The target is RimP from Micrococcales, a factor that helps bacterial ribosomes mature.

Target sequence: MSASSNARAGRILEDLTSAVASLDLVVEDVTVMPAGKRRLVRVLVDRDLRGLDDTDTTSQVAPLDLDQVADATRLISDRLDSSDAMGEQAYVLEVSSPGTDRPLTEPRHFRRNVGRLVDVTTDSGEQLAGRIVEADAHGIRLEVTGDKGRTSRRELTYAECARTQVQVEFNRPDQAVDHADEDGEDD

The starting binder is a 67-residue miniprotein: SRRLIPIKVKPGGTVTQVEIDVRDGRITITLYPFRNLEDVPESDREAAESNADDDEEMIAIARRLLQ

Modelled complex:
């Protein structure tokens, strides 16, 4: 095991983050692994939060769209080619935005998802579903809709959120409320 | 949905193939380097042509990536 491999990945991450900074993006992760006769470089990009005021814990952050991921891919490819980080070896480049299948594990992950429905498993094993209405340095506030449409607020620290996953939300035609297709069962 | 768009020969013979996959909020773009057009599977070219009208946005994005 080589400490220089870990340091190389860290330098690549910082360099690629600088390459996409003009797009208001950051690099969340870089992995480099063998893929047959080539290497695979996998880069995860996400929205840069440095433009938000530190006291803004409630504004929604737009997810990345295809044009933004494409622009990031071009800048990352150019930087990898120009910086000689991969040497002469051919490589496959994969650039992704996070999907709903990425668990939220860091405060910035939750902050980017204010306004989204999530499923939370707490450290005590309790299962909650609700909308993140606020995320700060210490934790989140969820709005949980219960029986008869009553809402309640639940505050959780990040340590209490053992697993948090964003739900896929149903398409909303015209102010229409998402209804279960049948006898009003939960989605 | 996953789309494979075999695109662009650069002058000098290097070819980049672009794959775009959009699912569950995740957008993934993969660039595959090829040394020659001859190394691009023939089926990838046929798929790109058959999908052109359905995927104009993806094709436009792939063309922009290969500029």
């Amino acid at each position: 095991m080589s400490a220089s491999s870990n340091a190389r990945a860290g330098r690549i991450l910082e360099d690629l983050t600088s390459a996409v900074a003009s797009l208001d993006l950051v690099v969340e992760d870089v992995t480099v692994m063998p893929a047959g006769k080539r290497r695979l470089v996998r880069v995860l990009v996400d929205r840069d939060l440095r433009g938000l005021d530190d006291t803004d814990t409630t504004s929604q952050v737009a997810p990345l769209d295809l044009d933004q991921v494409a622009d990031a891919t071009r800048l990352i490819s150019d930087r990898l080619d120009s910086s000689d980080a991969m040497g002469e070896q051919a490589y496959v480049l994969e650039v992704s935005s996070p999907g709903t299948d990425r668990p939220l594990t860091e405060p910035r992950h939750f902050r980017r998802n204010v306004g989204r429905l999530v499923d939370v498993t707490t450290d005590s094993g309790e299962q909650l579903a609700g909308r993140i209405v606020e995320a700060d340095a210490h934790g989140i506030r969820l709005e949980v809709t219960g029986d008869k449409g009553r809402t309640s607020r639940r505050e959780l620290t990040y340590a209490e959120c053992a697993r948090t996953q964003v739900q896929v939300e149903f398409n909303r035609p015209d102010q229409a409320v998402d209804h279960a297709d049948e006898d009003g069962e939960d989605d | 949905s996953r789309r494979l768009i075999p695109i662009k020969v650069k002058p000098g013979g290097t070819v980049t193939q672009v794959e775009i996959d959009v699912r569950d909020g995740r957008i993934t773009i993969t660039l595959y380097p090829f040394r020659n057009l001859e190394d691009v599977p023939e089926s990838d070219r046929e798929a790109a042509e058959s999908n052109a009208d359905d995927d104009e946005e993806m094709i436009a994005i792939a063309r922009r990536l290969l500029q």

The site comprises a target strand (Val92 to Ser97), the following loop, nearby Arg38, and a helix running from Leu66 to Ser77. The binder's third strand pairs with the target strand, and its second helix meets the target helix. Every structure and binding outcome here is computed, not measured. Substituted residues belong to the binder, and their contact partners to the target.

## Mutant 1: R26T, L31N

Arg26 rests on Pro98 and forms a salt bridge with Asp101, while Leu31 packs against Thr73 and Leu93. This variant is predicted to lose much affinity. Thr26 hydrogen-bonds to the Gly99 backbone, and Asn31 keeps only the backbone bond to Leu93. Losing both charge pairing and nonpolar packing probably explains the drop.

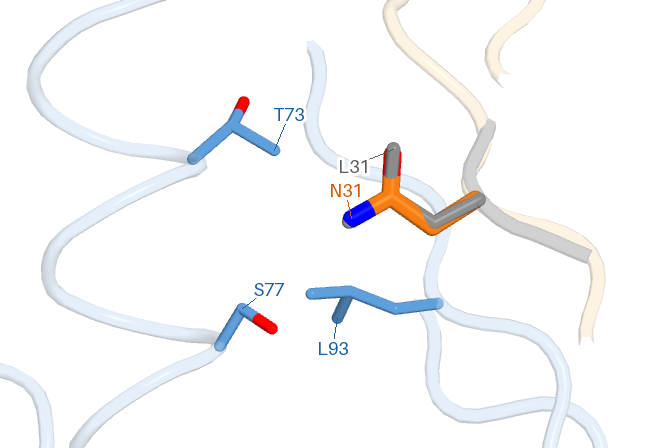
L31N near target Thr73, Ser77 and Leu93, with the old side chain gray, the new orange and target residues blue. These views use one predicted model apiece and draw its polar contacts as dashes; the text counts only contacts that most of the models share.

## Mutant 2: R26P, I29T

Arg26 pairs with Asp101; Ile29 sits against Leu66, Val69, Ala70 and Thr73. Predicted engagement falls far below the running best. No reliable binding pose emerges. Proline may distort the strand, and polar threonine may suit this greasy patch poorly.

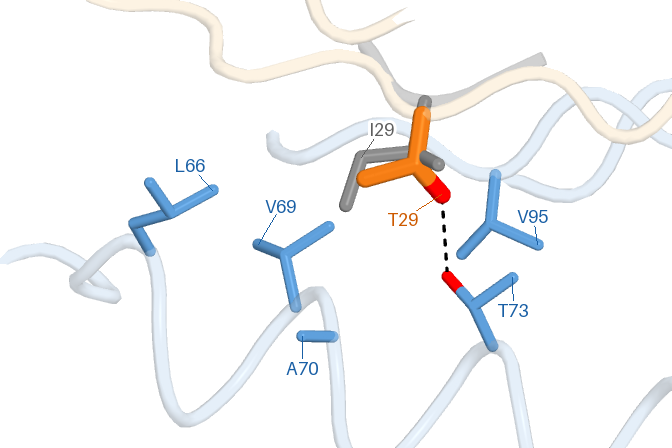
I29T near target Leu66, Val69, Ala70 and Thr73.

## Mutant 3: L31A, R64L

Leu31 touches Thr73 and Leu93, and Arg64 forms a salt bridge with Asp67. The predictions class this mutant as affinity-lowering. Ala31 retains its backbone bond but appears too short to pack, while uncharged Leu64 finds no lasting partner.

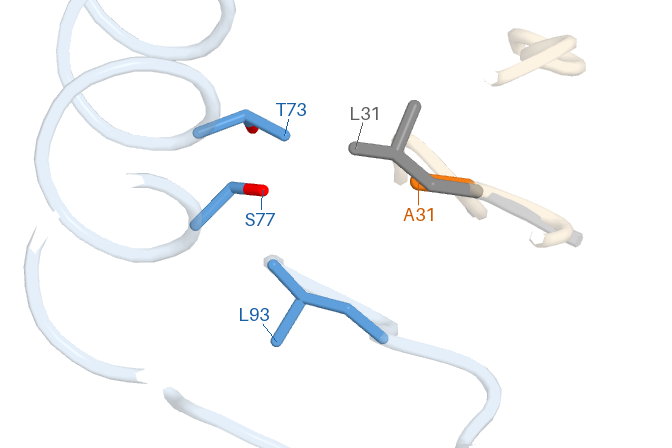
L31A near target Thr73, Ser77 and Leu93.

## Mutant 4: P33W, L65Y

Pro33 lies against Tyr91 and Val92, and Leu65 against Ala70, Thr73 and Arg74. The binder is expected to lose affinity. Trp33 only grazes Arg38 and Tyr91, Tyr65 disengages, and other binder helix residues pick up contacts, suggesting that the bulky rings shift the fit.

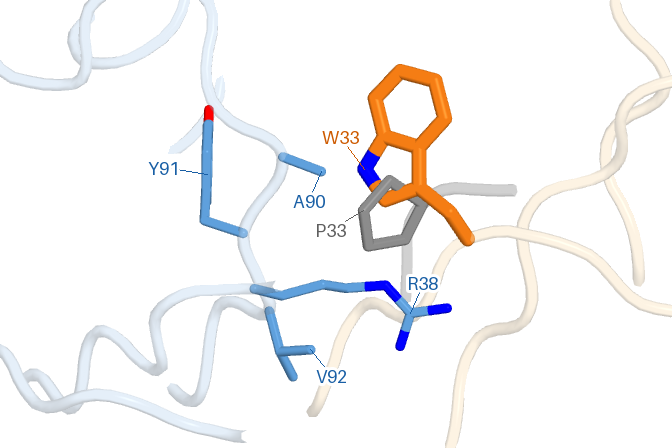
P33W near target Arg38, Tyr91 and Val92.

## Mutant 5: R26N, I27N

Arg26 contacts Pro98 and Asp101; Ile27 packs against Asp65, Leu66 and Val69. Modelled engagement is reduced relative to the running best. Asn26 bonds to the Ser97 backbone, and Asn27 to that of Leu64 while still touching Leu66 and Val69. These bonds apparently cannot replace a salt bridge and a hydrophobic side chain.

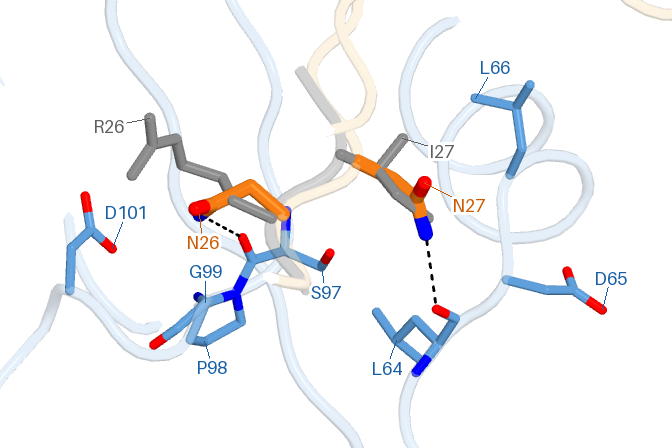
I27N and R26N near target Leu64, Leu66, Ser97 and Asp101.

## Mutant 6: I29K, R64N

Ile29 covers the nonpolar patch around Val69, and Arg64 pairs with Asp67. The pair is predicted to be strongly affinity-lowering. The model cannot place the binder with confidence. Burying lysine's charge would be costly, and asparagine cannot form the salt bridge.

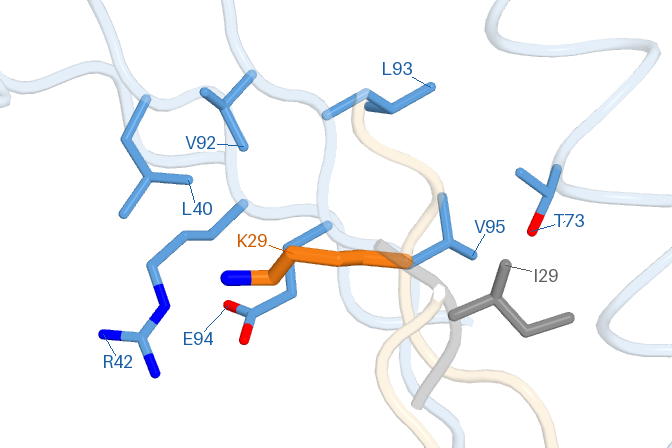
I29K overlaid on the earlier design's pose, near target Thr73, Leu93 and Val95.

## Mutant 7: P6I, P33E

Pro6 has no stable target contact, while Pro33 touches Tyr91 and Val92. This variant is predicted to gain considerable affinity and becomes the running best, carrying both substitutions forward. Ile6 stays off the interface, and Glu33 bonds through its backbone to Arg38. Removing prolines may help the binder's strands form, but the contacts alone do not explain so large a gain.

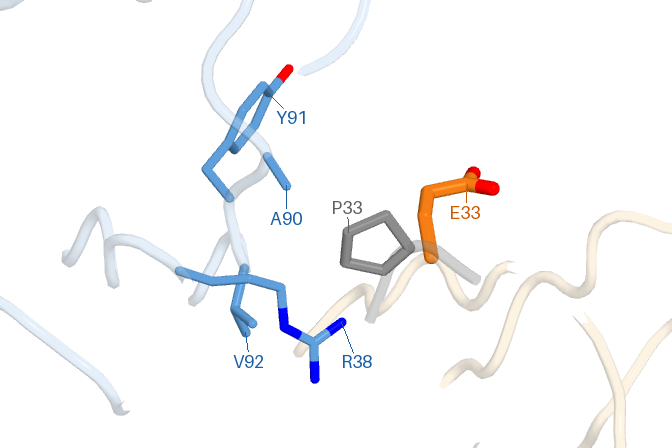
P33E near target Arg38, Tyr91 and Val92.

## Mutant 8: D24Y, L65E

Asp24 shares a backbone bond with Thr100 and touches Val168; Leu65 packs against Ala70, Thr73 and Arg74. Computed engagement drops below the running best. Tyr24 keeps those contacts and adds Phe170, but Glu65 lets go of the target, so the lost leucine packing is the likelier cause.

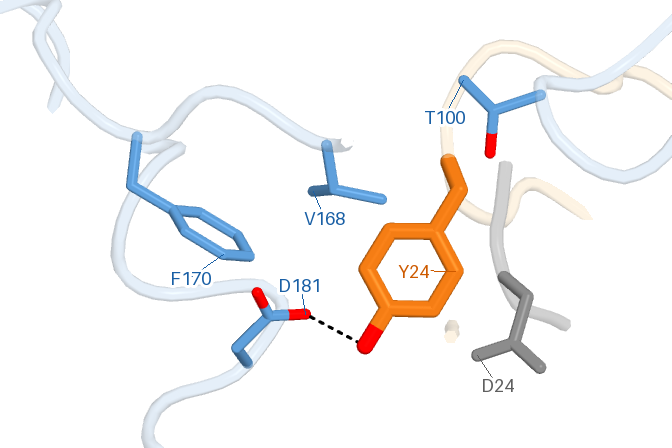
D24Y near target Thr100, Val168 and Phe170.

## Mutant 9: T30S, Y32W

Thr30 rests on Glu94, and Tyr32 on Val92. The mutant is classed as affinity-preserving in the predictions and is not carried forward. Ser30 merely brushes Leu93 and Glu94, while Trp32 still covers Val92. Both positions seem tolerant of conservative changes.

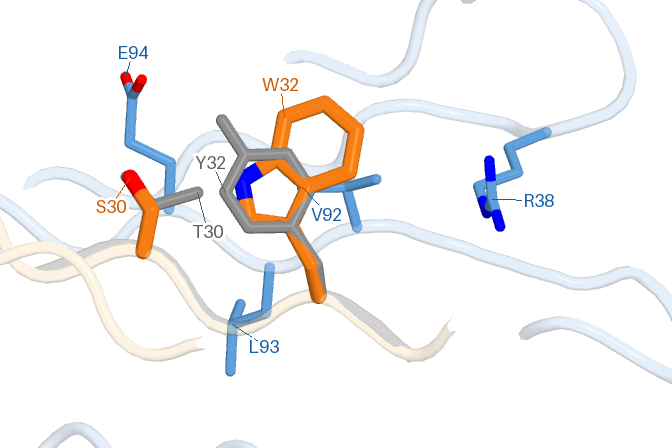
T30S and Y32W near target Val92, Leu93 and Glu94.

## Mutant 10: T28L, Y32W

Thr28 touches Glu94 and Ser96, and Tyr32 touches Val92. The binder is expected to keep its affinity, and the running best stands. Both replacements hold the same partners, so threonine's hydroxyl looks dispensable. Elsewhere, binder Arg26 loses its salt bridge while binder Asp24 gains a bond to Thr100, perhaps compensating.

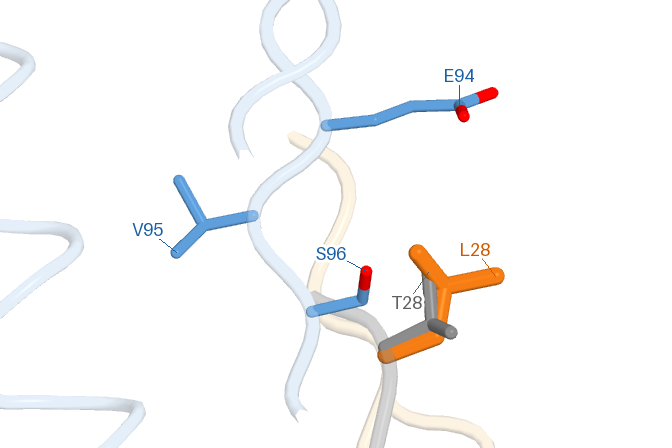
T28L near target Glu94, Val95 and Ser96.

## Mutant 11: I20N, I29V

Ile20 just skims Leu66, whereas Ile29 packs against Val69, Ala70 and Thr73. Predicted engagement is greatly reduced. No dependable pose is found. Valine trims the side chain at 29, and asparagine at 20 could disturb the binder's own core; this mutant cannot separate the effects.

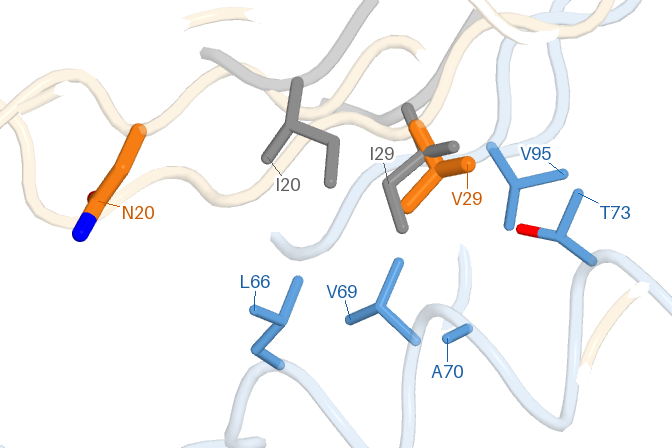
I29V and I20N near target Leu66, Val69 and Thr73.

## Mutant 12: I29W, L65W

Ile29 and Leu65 both touch Ala70 and Thr73. Computationally, this combination is affinity-lowering. Trp29 keeps the old contacts and reaches Leu66, but Trp65 loses hold of the target. Two large rings may crowd this shared surface.

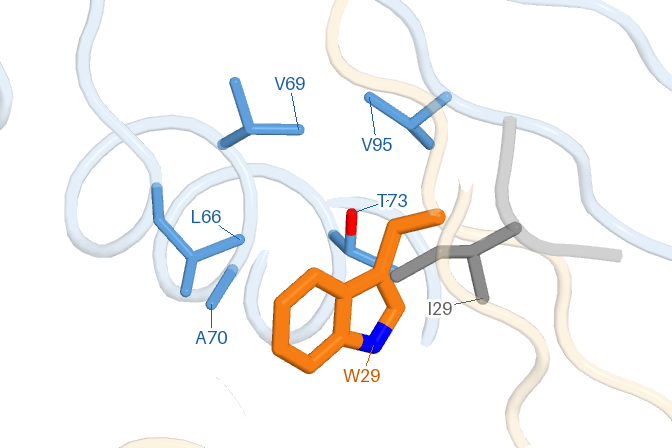
I29W near target Leu66, Val69, Ala70 and Thr73.

## Mutant 13: I29D, E57D

Ile29 lies against Val69, Ala70 and Thr73, and Glu57 against Leu66. The variant is predicted to lose much affinity. Its placement on the target becomes uncertain. A carboxylate on the nonpolar patch is probably more damaging than the shortening at 57.

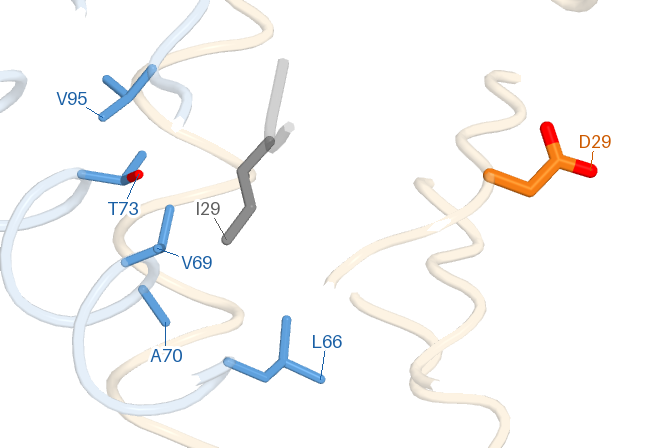
I29D overlaid on the earlier design's pose, near target Val69, Ala70 and Thr73.

## Mutant 14: I29V, M58L

Ile29 contacts Val69, Ala70 and Thr73, while Met58 hardly reaches Leu66. Modelled engagement improves, and this mutant becomes the running best with both substitutions. Val29 retains Thr73 and the backbone bond to Val95, and Leu58 now packs against Leu66, plausibly offsetting the smaller valine. Since valine is acceptable here, I20N looks the likelier problem in mutant 11.

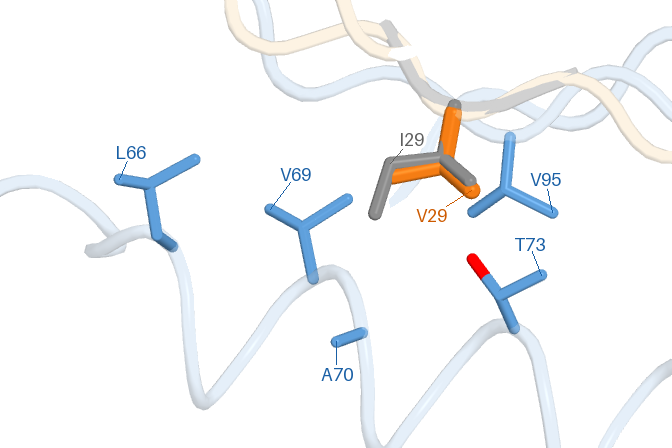
I29V near target Val69, Thr73 and Val95.

## Mutant 15: R26K, L65E

Arg26 lies along Pro98 and Gly99 and pairs with Asp101; Leu65 packs against Ala70 and Thr73. The predictions mark this mutant as strongly affinity-lowering. Lys26 keeps the packing but misses the salt bridge, Glu65 disengages, and binder Arg64 loses its pairing with Asp71. Positive charge alone seems insufficient at 26, though either substitution could drive the loss.

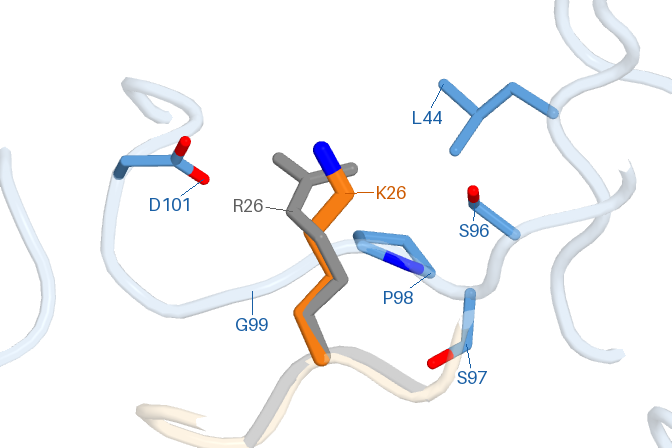
R26K near target Pro98, Gly99 and Asp101.

## Mutant 16: Y32Q, A47E

Tyr32 rests on Val92, and Ala47 has no lasting target contact. The binder is expected to keep its affinity, leaving the running best unchanged. Gln32 still touches Val92 and hydrogen-bonds to Arg38, while Glu47 stays clear. Position 32 apparently needs no aromatic ring.

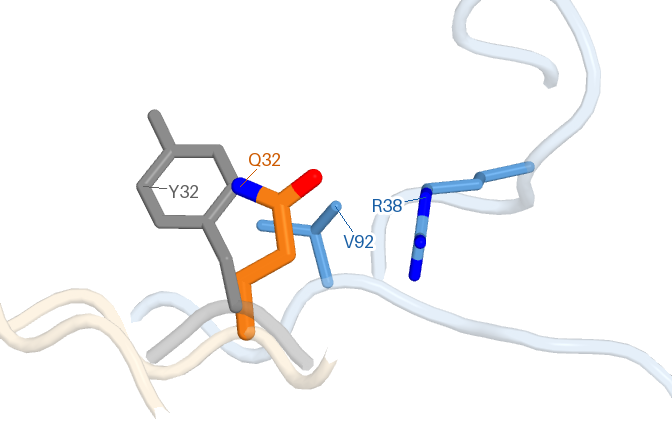
Y32Q near target Arg38 and Val92.

## Mutant 17: E33K, R64E

Glu33 bonds through its backbone to Arg38. Arg64 forms salt bridges with Asp67 and Asp71, and its backbone bonds to Arg74. Predicted engagement is lower than for the running best. Lys33 keeps its bond and gains a salt bridge with Asp81, but Glu64 only grazes Arg74. Placing a negative charge beside the aspartates is the probable cost.

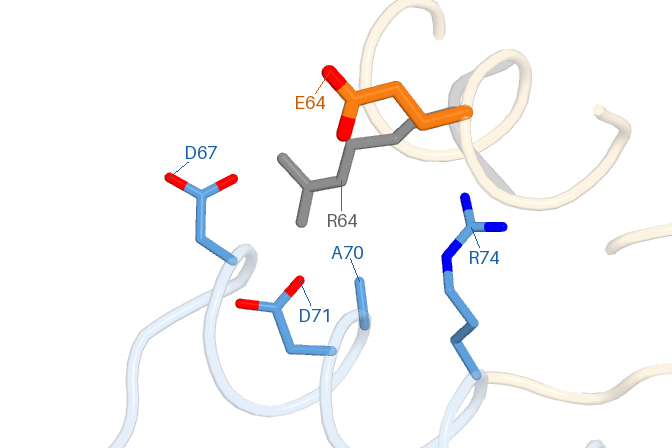
R64E near target Asp67, Asp71 and Arg74.

## What the target asks of a binder

The best design overall is mutant 14, carrying P6I, I29V, P33E and M58L. It is predicted to bind far better than the start, with a confidently modelled interface.

Final sequence: SRRLIIIKVKPGGTVTQVEIDVRDGRITVTLYEFRNLEDVPESDREAAESNADDDEELIAIARRLLQ

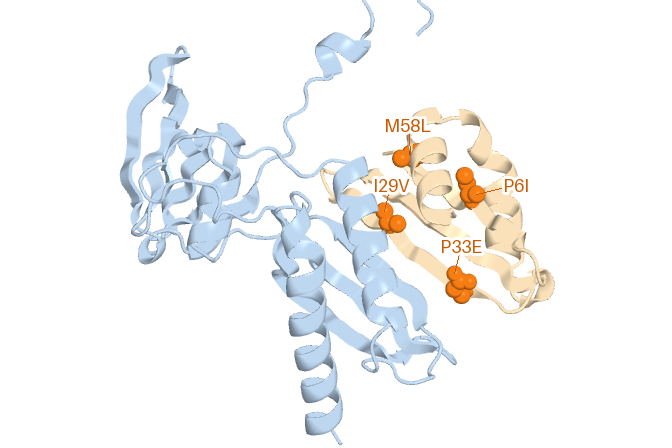
The final complex, with the target pale blue, the binder pale orange and side chains that differ from the start as orange spheres.

Because substitutions came in pairs, preferences at single positions remain inferences. The predictions favor a binder strand whose backbone at 27, 29 and 31 pairs with target Ser97, Val95 and Leu93. Medium-sized aliphatic side chains should face the target helix: isoleucine at 27, valine or isoleucine at 29, and leucine at 31, 58 and 65. Arginines at binder positions 26 and 64 suit the flanking target acids, Asp101 on one side and Asp67 and Asp71 on the other.

Binder positions 28, 30 and 32 accept some variation, and the best design replaces the prolines at 6 and 33. The predictions disfavor polar or charged residues on the nonpolar patch, large rings or glutamate at 65, shrinking binder Leu31, a polar residue at 20, and giving up either arginine.